# Side-chain replacements in a nanobody against a HicB-like antitoxin

The target was a bacterial protein containing the HicB-like antitoxin domain of a toxin-antitoxin system.

Target sequence: MRYTVIIEKGKTSYGAYVPDLPGCVAVAETEEDVTTLIKEAIEFHIEMIKEEGKHIPKRKTKFLELEVA

Starting nanobody, numbered sequentially along the chain: EVQLLESGGGLVQPGGSLRLSCAASGFDFDDYAMSWVRQAPGKGPEWVSGIWRDGLDTYYARSVEGRFTISRDNSKNTLYLQMNSLRAEDTAVYYCAKNKRPRIEVPIPGIDHRGQGTLVTVSS

Folding the sequences together gives this model.
């Protein structure tokens, strides 16, 4: 199962969130740490959805890089 | 012992504003990311906003971005939430929340302490 993760560099931290799983976020001091944490947060978030008997959201987001001037 | 005391809730009309405060004690406040979590009647907890331990980075749920502003004063061990342009769907008990480990924030699994909450009611 795959989800798109957005990592944002802040002034003193890194934040990560998952567009297709609202409320699934993590913050840490380094990109490496936040990457580990957001993976754990996704796993926990999905387990909560399963326990509620709800449909697990499918990935609807896609990453694209475009070169401009 | 960790204590978190929320205040500043109340009844407000749609479009109104409120400022929530949270007094923190019993831990090294400036070593922890802090967050606001809300719970509407009959619903599960919803993360609203978080702020890094030094106050320089802030994060918001999409439902409140542009309307709410989180801040902290580490010299006073106090966390704040300025809520503007309030809507009926913002009605909830608001909790000040501490993550269980310093230098991280993972709102859903990471909260180990929260206060008693302060009720915000947005109604005409």
């Amino acid at each position: 199962m795959r989800y798109t993760v957005i990592i944002e560099k802040g002034k003193t931290s890194y934040g990560a969130y998952v567009p297709d799983l609202p409320g699934c976020v993590a913050v840490a001091e380094t990109e490496e740490d936040v990457t580990t944490l957001i993976k754990e947060a996704i796993e926990f978030h999905i387990e909560m959805i399963k326990e509620e008997g709800k449909h697990i959201p499918k990935r609807k987001t896609k990453f694209l890089e475009l070169e401009v001037a | 012992e960790v204590q978190l005391l929320e205040s500043g809730g109340g009844l407000v009309q749609p479009g109104g504003s409120l400022r929530l405060s949270c007094a923190a004690s019993g831990f090294d406040f400036d070593d922890y990311a802090m967050s606001w979590v809300r719970q509407a009647p009959g619903k599960g907890p919803e993360w609203v906003s978080g702020i890094w331990r030094d106050g320089l980075d802030t994060y918001y749920a999409r439902s409140v971005e542009g309307r709410f502003t989180i801040s902290r004063d580490n010299s006073k061990n106090t966390l704040y939430l300025q809520m503007n342009s309030l809507r009926a769907e913002d009605t909830a008990v608001y909790y000040c929340a501490k993550n269980k480990r310093p230098r991280i924030e993972v709102p859903i699994p990471g909260i180990d302490h929260r206060g008693q909450g302060t009720l915000v009611t947005v109604s005409s």

Every structure and every effect on binding described here was computed, not measured.

## Charged positions in CDR2 and CDR3

We begin with p.Arg53Thr/p.Arg103Val, which came out behind the starting design in the prediction. It removed a positive charge from each of the binder's CDR2 and CDR3 loops. Neither design could be placed reliably on the target, so no contact explained the difference.

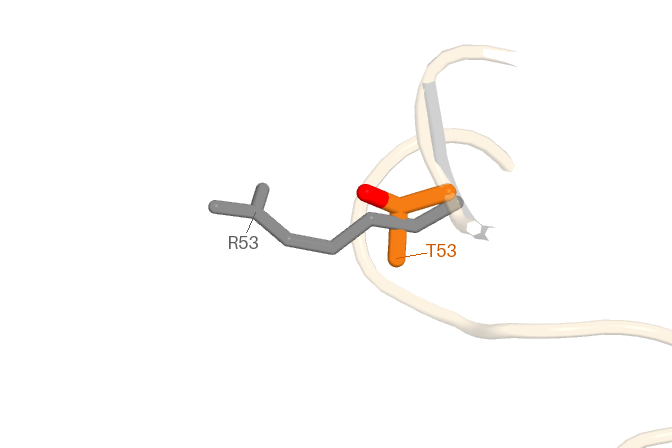
The p.Arg53Thr site, old side chain gray and new orange, with no target residue (blue in other close-ups) near enough to draw. Each close-up shows one of several predicted models, with close polar atoms joined by dashes; the text counts only contacts that most of the models share.

With p.Asp57Glu, computed binding also went down. This CDR2 replacement kept the charge and lengthened the side chain by one carbon, but the binding geometry stayed uncertain. The starting design remained the current lead.

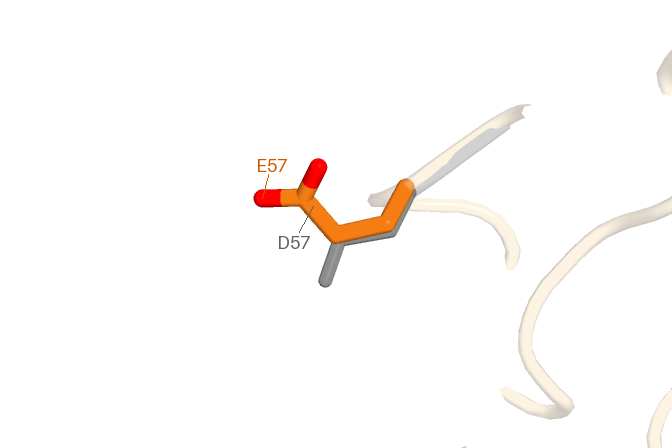
The p.Asp57Glu site, with no target residue within drawing range.

The replacement p.Glu105Met was predicted to boost binding greatly. The complex now took on a defined arrangement, with Met105 in CDR3 just grazing the target's Val25. So light a contact hardly explained the gain; possibly the greater benefit was removing a charge that would be costly to bury against a nonpolar strand. This variant became the current lead.

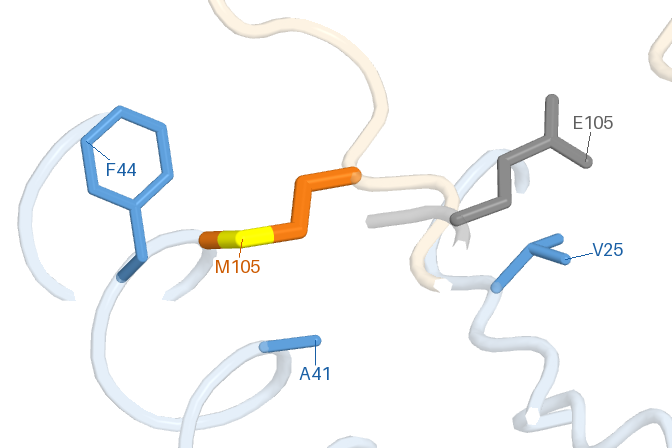
The replacement p.Glu105Met beside target Val25, Ala41 and Phe44.

## CDR2 and the target's loop around Thr12

Against that new lead, p.Trp52Tyr was a poorer predicted binder. The binder's tryptophan had spread across target Thr12, Ser13, Val27, Ala28 and Glu29, hydrogen bonding to the Thr12 backbone. Tyrosine formed a hydrogen bond to Glu29 but lost Thr12 and Ala28, suggesting that the larger indole better bridged the target's loop and strand.

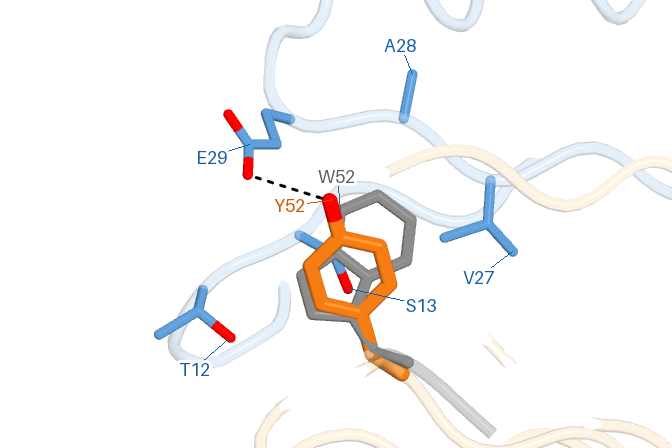
The replacement p.Trp52Tyr among target Thr12, Ser13, Val27, Ala28 and Glu29.

The pair p.Leu56Thr/p.Arg101Tyr was predicted to diminish binding. Binder position 56 traded leucine's contact with target Lys11 for a hydrogen bond to Thr12, while position 101 in CDR3 had no lasting contact either way. Lost nonpolar packing may have mattered, though the two effects could not be separated.

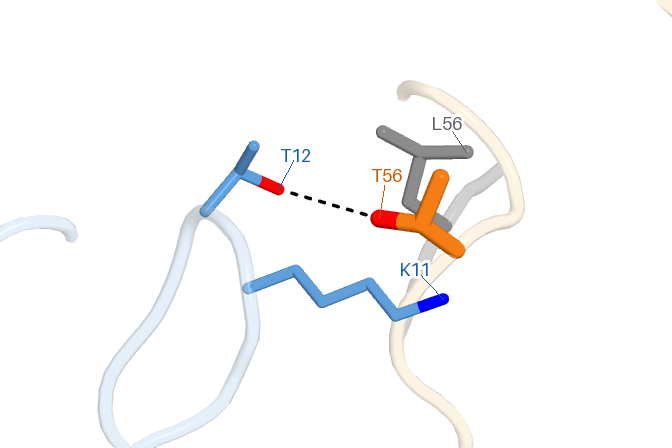
The replacement p.Leu56Thr near target Lys11 and Thr12.

For p.Tyr59Leu, computed binding went down sharply. The binder's Tyr59 had hydrogen bonded to target Ser13 and rested against Gly15 and Val27. Leucine offered neither a hydroxyl nor a flat ring, which probably explained why the complex lost its defined arrangement.

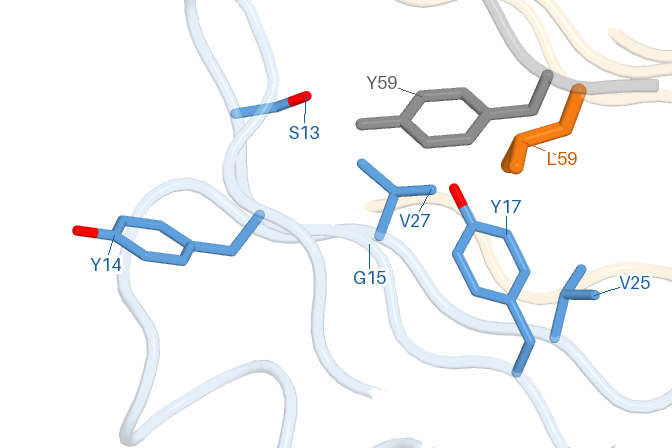
The replacement p.Tyr59Leu with target residues including Ser13, Gly15 and Val27.

Next, p.Asp57Gly/p.Val106Gln came out far behind in the prediction, with no dependable placement. The binder's Asp57 had nestled against target Gly10 and Lys11, hydrogen bonding to the backbone of Lys11, Thr12 and Ser13 and to the Ser13 side chain. Val106 in CDR3 had made no persistent contact. The missing carboxylate was thus the likelier cause, although this pair could not establish that.

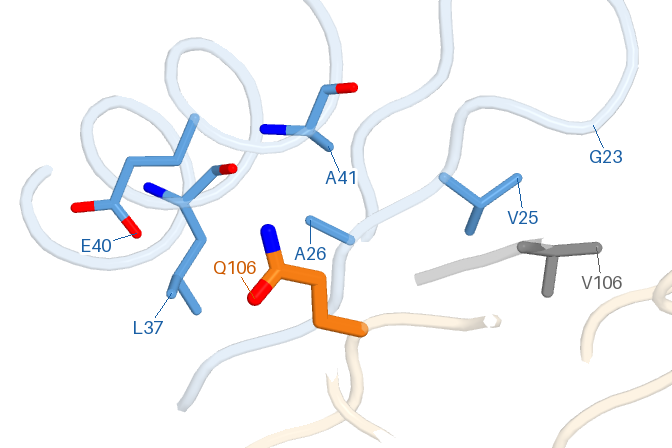
The replacement p.Val106Gln with target residues including Val25, Ala26 and Leu37.

The variant p.Asp54Gly was a poorer predicted binder. The binder's aspartate had touched and hydrogen bonded to target Thr12, and glycine did neither. Binder Asp57 picked up a hydrogen bond to that threonine, apparently without making up the loss.

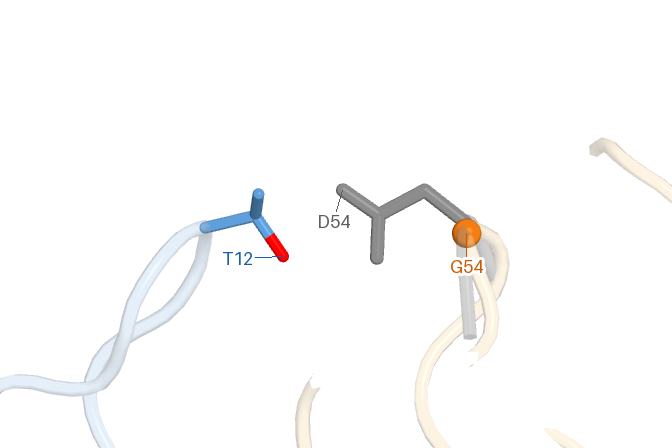
The replacement p.Asp54Gly next to target Thr12.

## Both loops along the target's Val25 to Ala28 strand

Together, p.Trp52Phe/p.Met105Trp were predicted to diminish binding severely, and the binder's position became uncertain. Phenylalanine lacked the ring NH with which Trp52 could bond to the target's Thr12 backbone, while tryptophan added bulk where Met105 had brushed target Val25. Either could have been responsible.

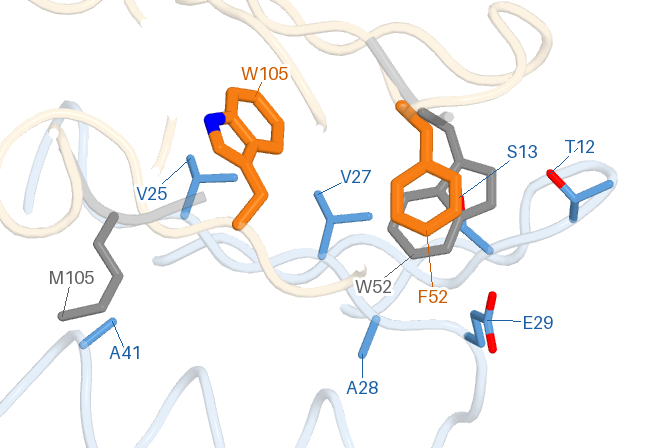
The pair p.Trp52Phe/p.Met105Trp with target residues including Thr12, Val25 and Val27.

With p.Arg53Tyr/p.Ile104Val, computed binding went up. Binder Tyr53 lightly touched target Glu29, where arginine had found no regular partner. Binder Val104 settled against Leu37 on the target's helix, whereas isoleucine had only skimmed Val27.

Elsewhere, the binder's Val106 gained contact with target Ala26 and its Ile108 with target His45, while its Asp54 lost packing against target Thr12. That pattern suggested a reseating of CDR3, though neither replacement could take the credit alone. Both were carried into the current lead.

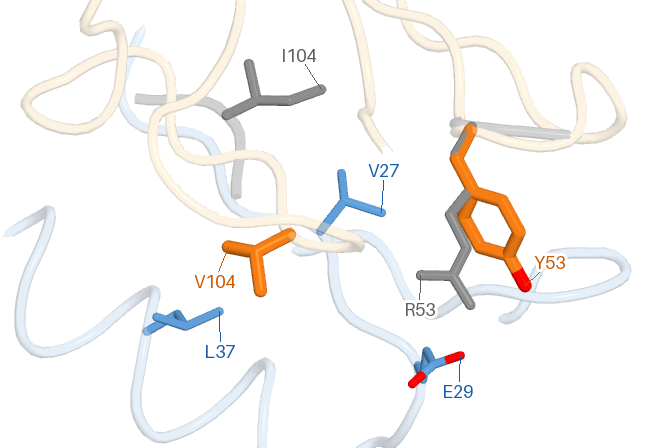
The pair p.Arg53Tyr/p.Ile104Val near target Val27, Glu29 and Leu37.

The reversal p.Met105Glu gave a much poorer predicted binder. In the current lead, Met105 lay against target Val27, and their backbones shared a hydrogen bond. Glutamate left the complex poorly defined again, supporting the idea that a charge was unwelcome beside this strand.

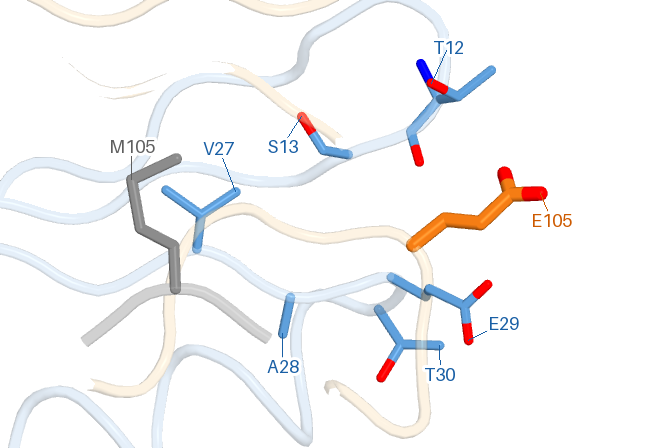
The replacement p.Met105Glu with target residues including Val27, Ala28 and Glu29.

The variant p.Trp52Arg/p.Leu56Trp fell far behind in the prediction and could not be positioned with confidence. It put a flexible cation in place of the CDR2 ring spanning the target's loop and strand, and a bulky ring in place of the leucine against target Lys11. The share of each was unknown.

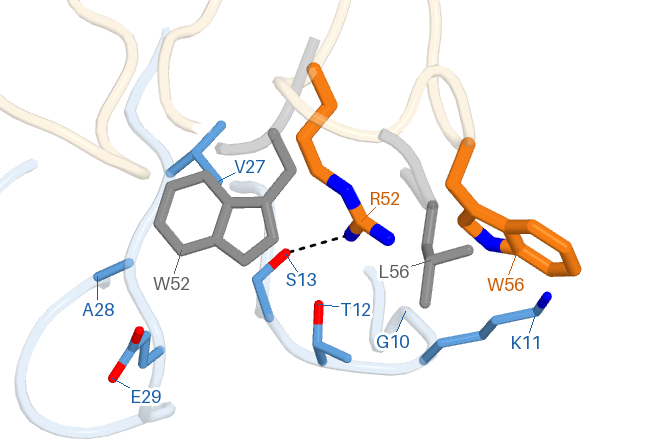
The pair p.Trp52Arg/p.Leu56Trp with target residues including Lys11, Thr12 and Val27.

Then p.Pro107Gly came out ahead in the prediction. Proline in CDR3 had leaned on target Val25, whereas glycine made a backbone-to-backbone hydrogen bond with it. Remember that proline has no backbone NH and restricts the chain's shape, so glycine plausibly let CDR3 pair more fully with the target's strand.

The gain came even though binder Val106 lost contact with target Ala26 and Leu37, and binder Ile108 with target His45. Gly107 joined the current lead.

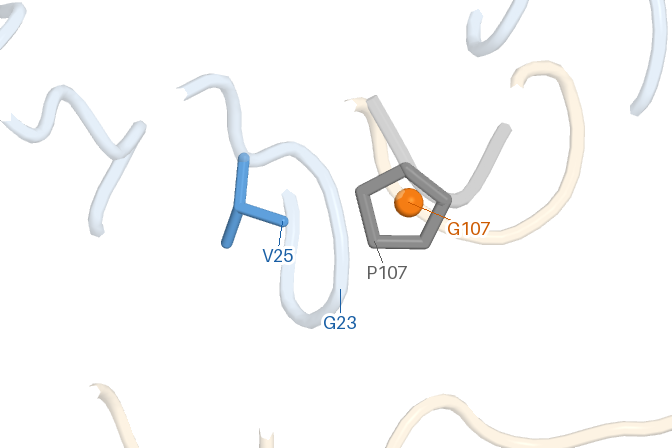
The replacement p.Pro107Gly beside target Gly23 and Val25.

## The rim and centre of the interface

With p.Arg101Lys, computed binding was essentially unchanged. The binder's arginine had only grazed target Leu37, and lysine kept the charge without any sustained contact, so there was probably little to lose. The current lead kept Arg101.

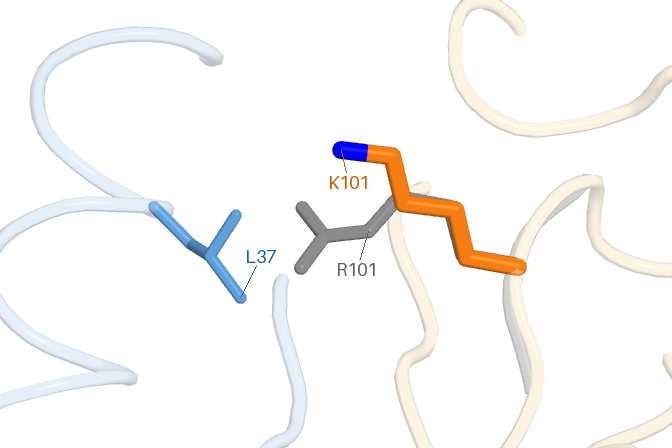
The replacement p.Arg101Lys near target Leu37.

The variant p.Arg103His came out about level in the prediction and was not adopted. Arg103 in CDR3 had lain against target Glu29 and formed a salt bridge with it. Histidine hydrogen bonded to that glutamate instead, as did binder Tyr53, perhaps compensating for the lost ion pair.

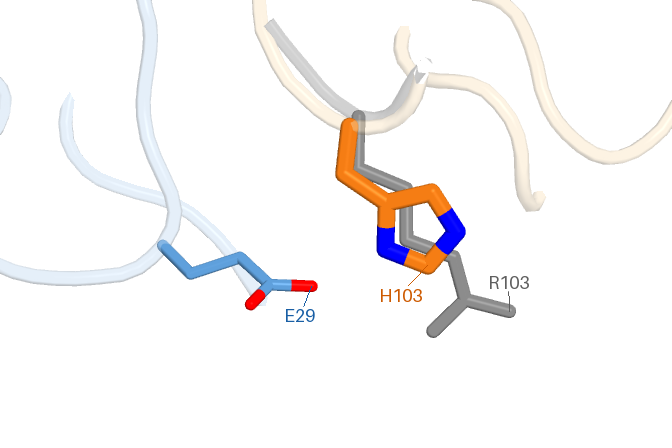
The replacement p.Arg103His next to target Glu29.

On its own, p.Met105Trp was predicted to diminish binding greatly. Yet tryptophan kept methionine's packing and backbone hydrogen bond with target Val27 and also reached Val25, while binder Val106 gained target Leu37 and Ala41. These contacts did not explain the drop, though a large rigid ring may have fitted less comfortably than a flexible chain.

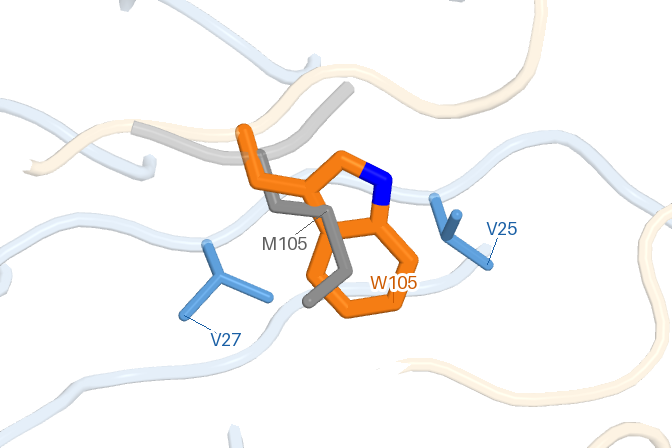
The replacement p.Met105Trp beside target Val25 and Val27.

Over in CDR1, p.Asp28Thr made no appreciable difference to computed binding. Neither side chain engaged the target consistently, and the current lead retained aspartate.

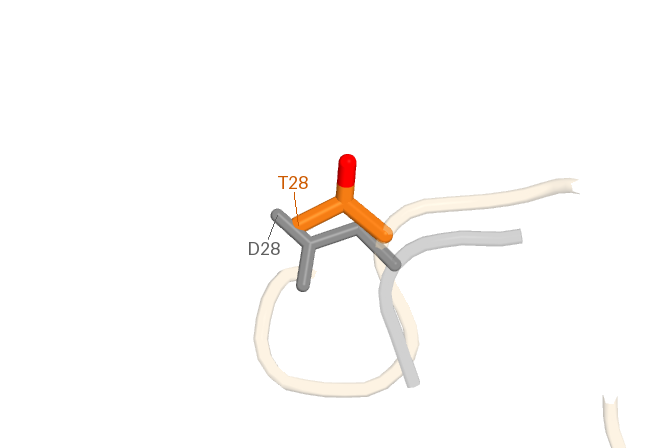
The p.Asp28Thr site, with no target residue close enough to show.

The variant p.Pro109Trp was about as good a predicted binder as the current lead. Proline in CDR3 had rested on Phe44 of the target's helix; tryptophan reached His45 and Met48 too, and binder Val106 gained target Leu37. Notice that a wider footprint brought no clear benefit, and proline stayed.

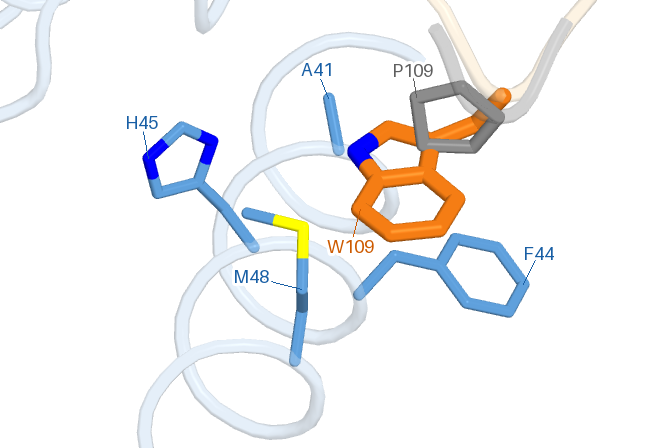
The replacement p.Pro109Trp with target Ala41, Phe44, His45 and Met48.

For p.Trp52Arg/p.Met105Val, computed binding went down steeply, and no reliable complex emerged. Both original binder residues had contacted target Val27 and hydrogen bonded to the target's backbone. Losing the indole, introducing a short branched side chain, or both may have undone that fit.

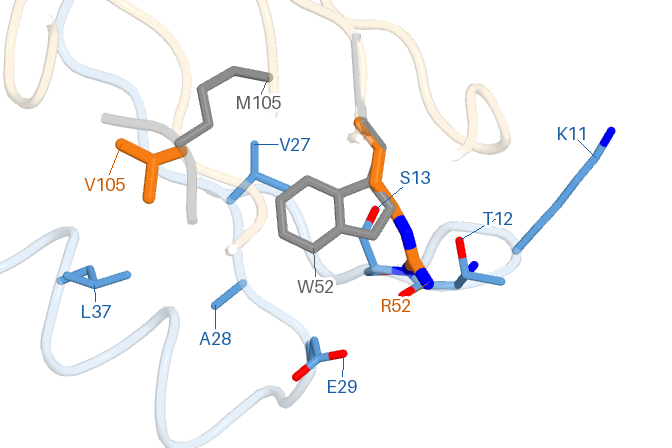
The pair p.Trp52Arg/p.Met105Val with target residues including Thr12, Val27 and Glu29.

## The interface as a whole

The best design overall carried p.Arg53Tyr/p.Ile104Val/p.Glu105Met/p.Pro107Gly. It was a far better predicted binder than the start, with a confidently modelled interface.

Its sequence: EVQLLESGGGLVQPGGSLRLSCAASGFDFDDYAMSWVRQAPGKGPEWVSGIWYDGLDTYYARSVEGRFTISRDNSKNTLYLQMNSLRAEDTAVYYCAKNKRPRVMVGIPGIDHRGQGTLVTVSS

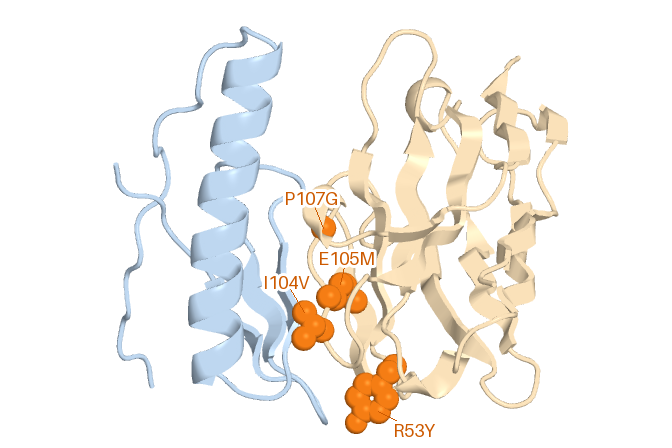
The whole final complex, target pale blue and binder pale orange, with side chains that differ from the start as orange spheres.

So what did this target want? In CDR2, the predictions favored Trp52 spanning the target's loop and strand, Asp54 and Asp57 hydrogen bonding to that loop, and Tyr59 supplying both a ring and a hydroxyl. Leu56 against target Lys11 had less direct support, having been changed only in pairs.

In CDR3, they favored a backbone paired with the target's strand: flexible, nonpolar Met105 at target Val27, and Gly107 at target Val25. Binder Val104, favored jointly with Tyr53, met the target's helix, as did Pro109. Position 103 accepted either arginine or histidine as a partner for target Glu29, and positions 28, 101 and 109 tolerated the single replacements tried.

The predictions argued against glutamate or tryptophan at binder position 105, against giving up the indole at 52, and against stripping CDR2 of its hydrogen-bonding side chains. Extra contacts alone were no assurance of better computed binding.